User: The target is an IS630 family transposase from Cysteiniphilum halobium, paired with a 63-residue minibinder.

Target sequence: MLAKKWVLPTKKTTKYSERCHLKRINYLQILRKLVIKGGKDKIVYVDESGFELNTYRPYAWSMKGRKAYGDKAGVRYKRTNLIAAKRGKELLAPYLYEQTTTSHWFNQWLEHSLVKELKPGSTVIMDNAAFHKKDSIREILKKHGHQALFLPPYSPDFNPIEQDFAIMKKKMIYGEYTALEELIKQYGNILE

Starting binder: MTIEELERASDEELARLAVKFVRELIREGVFDVEPKSDKEIIAKVRKAFKGDPVFDRAFRRLR

Where is the site?

Advisor: It centers on the target helix running through H21 to V35, with F158 nearby. Binder helix 2 lies against target I25, L28, L31 and R32, while F49 in binder helix 3 reaches F158. Every structure here, and every gain, loss or lack of change, is computed rather than measured.

User: Each trial modifies the best design so far, the parent sequence. What does P53T do?

Advisor: P53T is predicted to leave binding about the same, so the parent stays. The binder moves somewhat, but neither proline nor threonine at this helix 4 position keeps contact with the target, which may explain the tolerance.

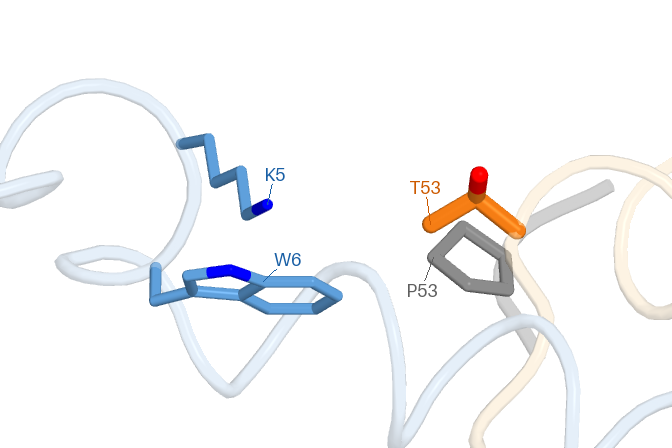
P53T near target K5 and W6, with the old side chain gray, the new one orange and target residues blue. The close-ups each come from a single predicted structure, whose polar contacts are dashed; the discussion ignores those that don't recur across predictions.

User: What about L25V in helix 2?

Advisor: L25V is predicted to diminish binding sharply and is discarded. Leucine rests against target L31, R32 and V35, whereas the valine variant has no reliable placement. This particular parent may depend on leucine's longer reach, though there are no new contacts to check that against.

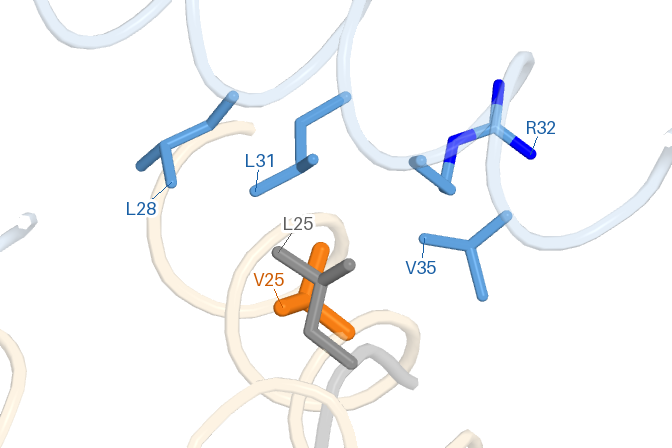
L25V with target L28, L31, R32 and V35.

User: And V30Q, in the loop after helix 2?

Advisor: V30Q is predicted to boost binding and gives a new parent. Valine touches only target V35. Glutamine keeps that contact and extends to Y45 on a target strand, forming a hydrogen bond. Binder L25 and F31 also gain contact with target L28, and F31 with F158. The longer, polar side chain probably helps anchor the loop.

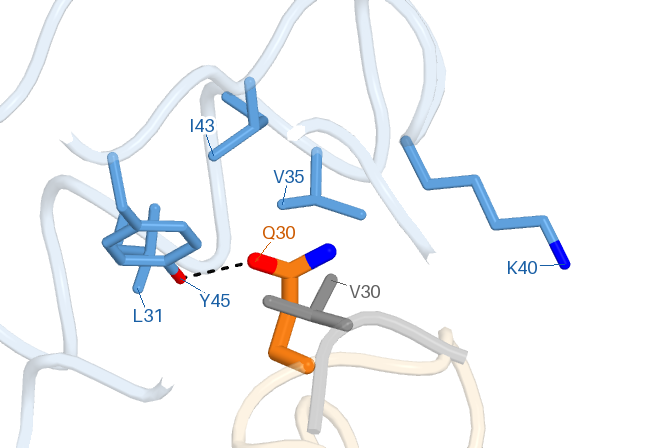
V30Q with target L31, V35, K40, I43 and Y45.

User: How does K20R fare?

Advisor: Predicted binding is essentially unchanged with K20R, and the parent keeps lysine. Both side chains put a positive charge on helix 2 close to target R32, so any repulsion presumably persists.

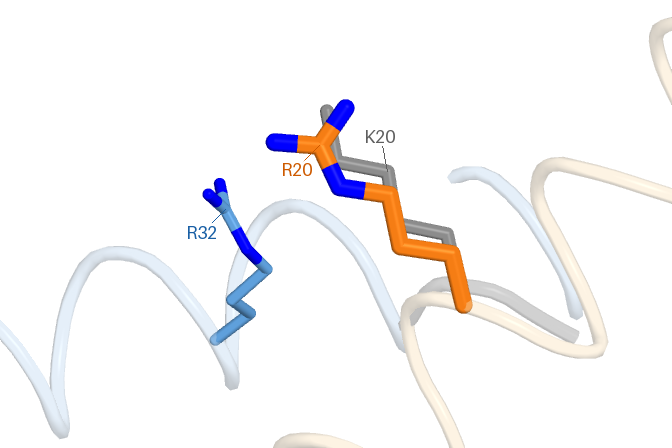
K20R beside target R32.

User: What happens with E7K/L17I/F55H?

Advisor: The E7K/L17I/F55H variant is predicted to bind worse and is dropped. In helix 1, lysine only grazes target L22, which glutamate lay against. Position 17 stays marginal to target I25, and histidine at 55 still meets target H21. The binder shifts, adding an L6 contact with target I25 but losing the backbone hydrogen bonds that A48 and F49 make with target R24 and H21. Those losses may matter, but no single swap can be blamed.

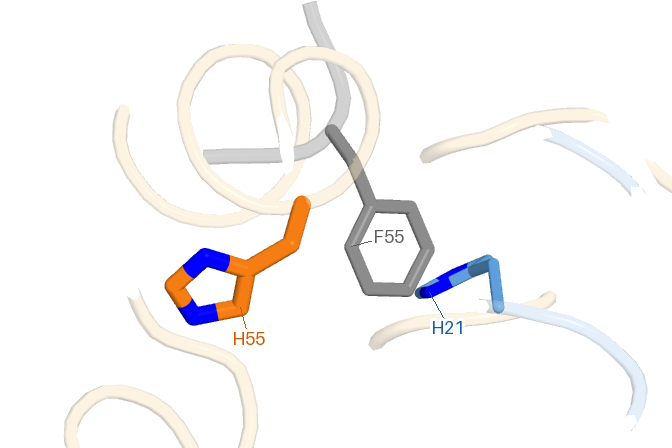
F55H beside target H21, with the old binder laid onto the new pose.

User: What does E24Q do in helix 2?

Advisor: E24Q is predicted to diminish binding greatly, so it is rejected. Glutamate lies along target R32 and forms a salt bridge with it. Glutamine is similar in size but neutral, and the variant cannot be placed with confidence. That suggests the charge matters.

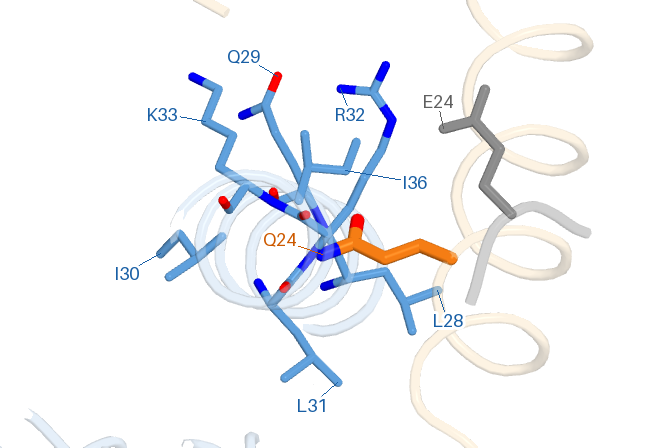
E24Q near target L28, Q29, R32 and I36, with the variant laid onto the earlier design's pose.

User: And E24R?

Advisor: With E24R the design is predicted to bind far worse, and glutamate stays. Again no dependable pose emerges. Arginine would replace the salt bridge with a positive charge facing target R32, although the glutamine result suggests that losing the acid is damaging enough.

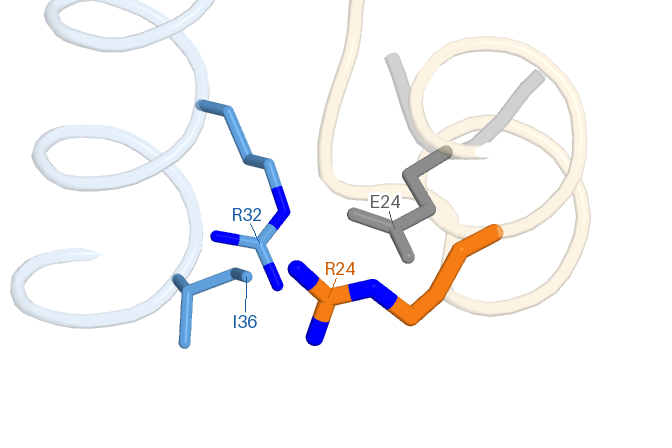
E24R near target R32 and I36, with the variant laid onto the earlier design's pose.

User: How about K20R/F21L/A48L?

Advisor: K20R/F21L/A48L is predicted to bind better, and all three swaps enter the parent. In helix 3, leucine at 48 trades alanine's backbone hydrogen bond with target R24 for contacts with D157 and F158. In helix 2, leucine at 21 keeps target L28, Q29 and R32 but releases I25, which binder L17 picks up. As the binder resettles, R20 sits clear of target R32, Q30 gains target L31 and I43, and F49 loses its backbone bond to target H21.

Broader nonpolar coverage may explain the gain. K20R alone was neutral, which points toward the leucines or the combination without singling out one swap.

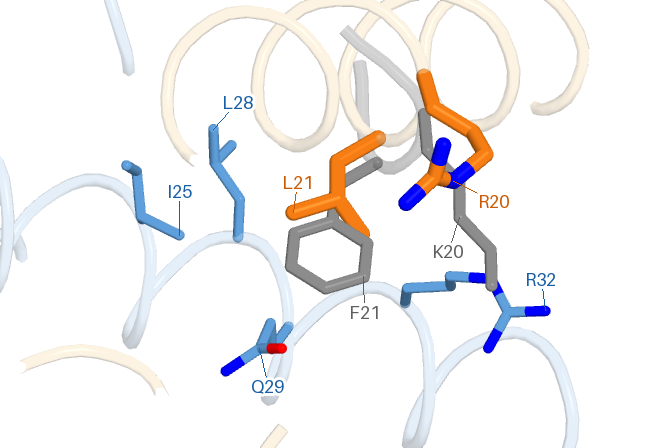
F21L and K20R with target I25, L28, Q29 and R32.

User: What does L25V do in this parent?

Advisor: Here L25V is predicted to make little difference, and leucine is retained. Valine keeps target L31 and R32 but loses L28, and binder Q30 loses target L31. Meanwhile binder E28 reaches target I36, and K47 reaches D157. The same swap was very costly earlier, so the changes adopted since may have made the interface less reliant on this leucine.

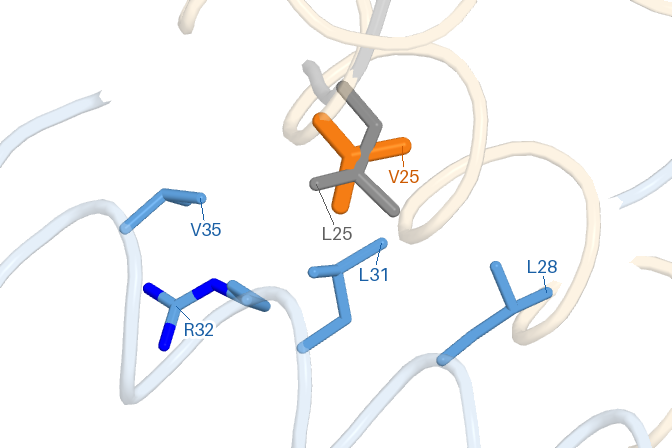
L25V with target L28, L31, R32 and V35.

User: What comes of L17V/L25F/F49M?

Advisor: A large drop in binding is predicted for L17V/L25F/F49M, which is set aside. Phenylalanine at 49 spans target H21, R24, I25, L28 and F158, while methionine retains only R24. Valine at 17 merely brushes target I25 and Q29. Phenylalanine at 25 keeps leucine's partners, but binder E28 loses target V35, and Q30 loses L31 and I43. Removing the ring at 49 is a plausible cause, though it is not isolated.

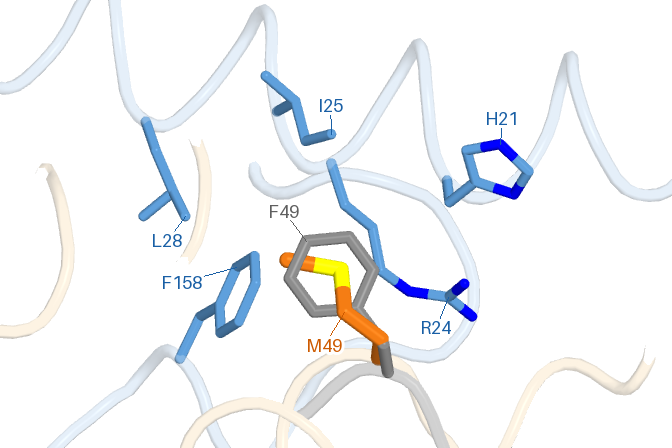
F49M with target H21, R24, I25, L28 and F158.

User: And L21V/E24K/Q30K?

Advisor: L21V/E24K/Q30K is predicted to bind much worse and is not kept. The binder adopts another pose altogether. Valine at 21 leaves target L28, Q29 and R32 for H21 and I25. Lysine at 24 lies against target H21, with the R32 salt bridge gone, and lysine at 30 has no lasting partner. Losing both polar anchors could explain the move, in keeping with the single swaps at 24.

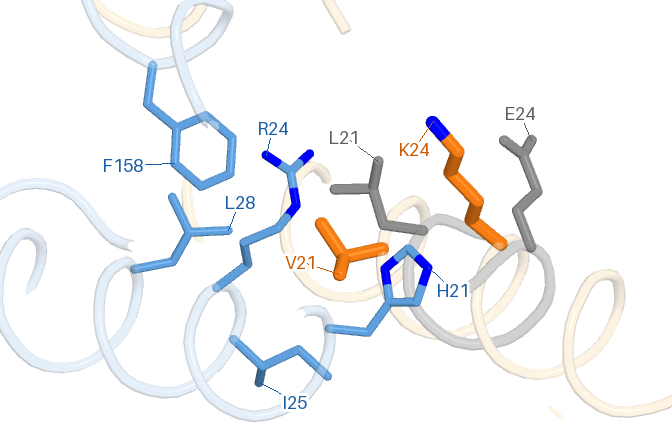
L21V and E24K with target H21, R24, I25, L28 and F158, with the old binder laid onto the new pose.

User: What about L6Y/F49W/F55K?

Advisor: L6Y/F49W/F55K is predicted to diminish binding severely, leaving the parent as it is. In helix 1, tyrosine trades target N26 for E18, H21, L22 and I25. Tryptophan at 49 hydrogen-bonds to target H21 and keeps I25, but gives up R24, L28 and F158. Lysine at 55 hardly reaches target E18 and H21, where phenylalanine covered H21 and I25. The new contacts apparently cannot replace what the two phenylalanines provided.

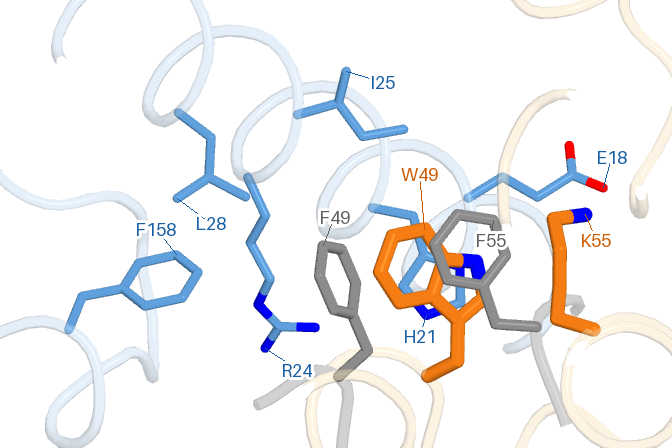
F49W and F55K with target E18, H21, R24, I25, L28 and F158.

User: How does E24M/E28I/D52E turn out?

Advisor: The prediction for E24M/E28I/D52E is far worse binding, so it is passed over. Methionine still touches target R32 but cannot form the salt bridge, and isoleucine at 28 preserves contact with target V35. In the loop before helix 4, glutamate at 52 exchanges aspartate's hydrogen bond to target H21 for a salt bridge with R24. That bridge does not rescue the design, and the missing acid at 24 is again a likely contributor.

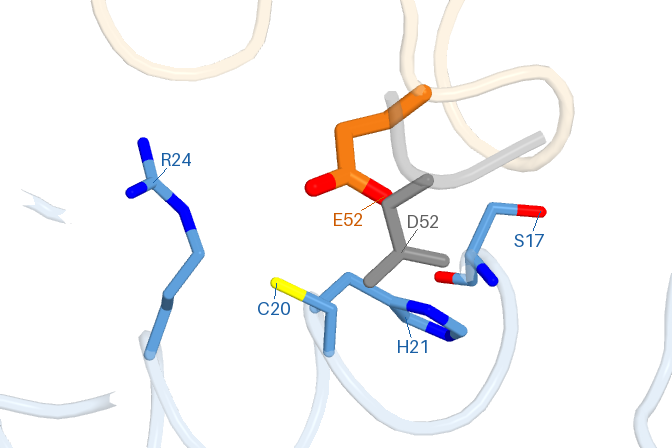
D52E with target S17, C20, H21 and R24.

User: What does L48F/K50P/V54T do?

Advisor: L48F/K50P/V54T is predicted to diminish binding and is not adopted. Phenylalanine at 48 meets target D157 and F158, as leucine does. Loop position 50 stays at the fringe of the site, and 54 stays off it. These contacts explain little, but binder F49 loses target L28 and Q30 loses L31, perhaps because the larger ring or rigid proline disturbs the fit.

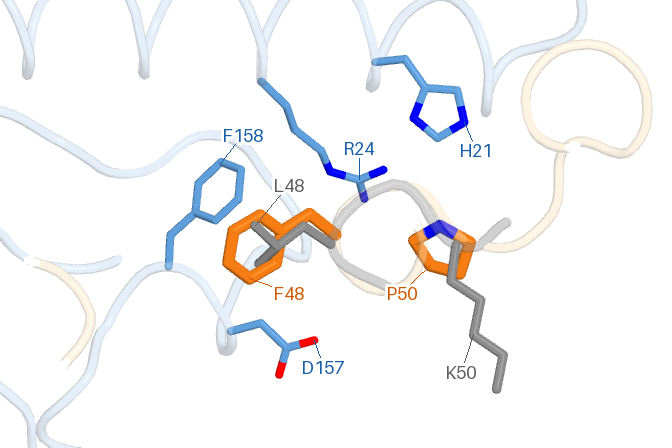
L48F and K50P with target H21, R24, D157 and F158.

User: And I3H/L21H/L48W?

Advisor: I3H/L21H/L48W is predicted to bind worse, so the parent stands. Histidine at 3 loses a faint contact with target N26. Histidine at 21 keeps leucine's partners and hydrogen-bonds to target R32, while tryptophan at 48 adds hydrogen bonds with target D157 and, through backbone, R24. However, binder E24 loses its salt bridge, R20 comes near target R32, and Q30 loses target L31. The poorer charge pairing may outweigh the added bonds.

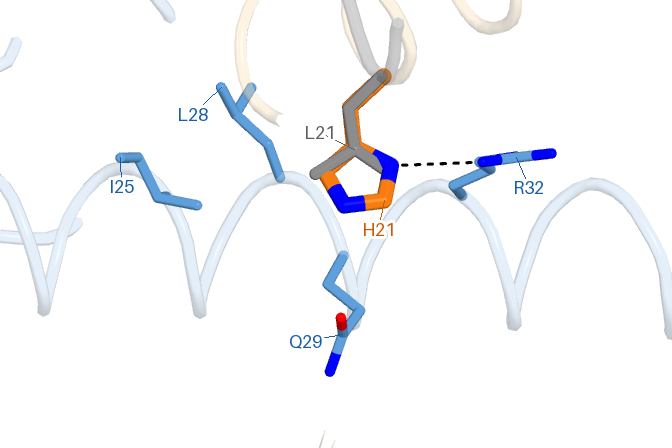
Binder L21H with target I25, L28, Q29 and R32.

User: Which design is best overall?

Advisor: The one carrying K20R/F21L/V30Q/A48L. It is predicted to bind far better than the start, with a confidently modelled interface.

Final binder: MTIEELERASDEELARLAVRLVRELIREGQFDVEPKSDKEIIAKVRKLFKGDPVFDRAFRRLR

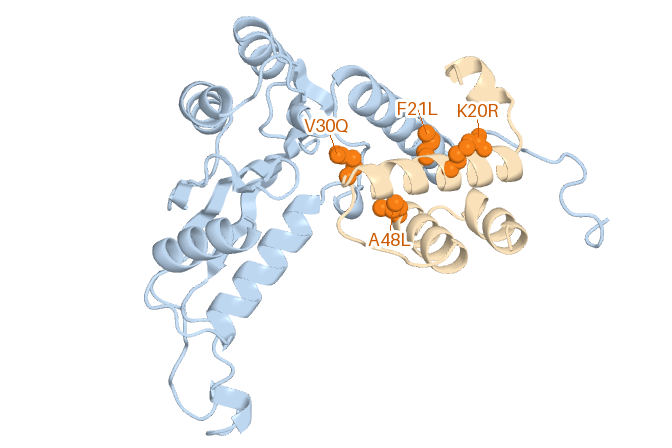
The final complex, with the target pale blue, the binder pale orange and side chains that differ from the start as orange spheres.

User: So what does this target want from a binder?

Advisor: The predictions favor glutamate at binder position 24, paired with target R32, and glutamine at 30, hydrogen-bonded to target Y45. Between them, leucines at 21 and 25 cover the target helix around L28 and R32, with valine tolerated at 25 only in the later parent.

On evidence from combined swaps, they also favor phenylalanine at 49 spanning target H21 to F158, leucine at 48 against D157 and F158, and phenylalanine at 55 over H21 and I25. Aspartate at 52 adds a hydrogen bond to target H21.

They argue against a neutral or positive residue at 24 and, less firmly, against replacing either phenylalanine or putting an aromatic ring at 48. Extra hydrogen bonds appear to be a poor trade when the R32 salt bridge or the central nonpolar contacts are lost.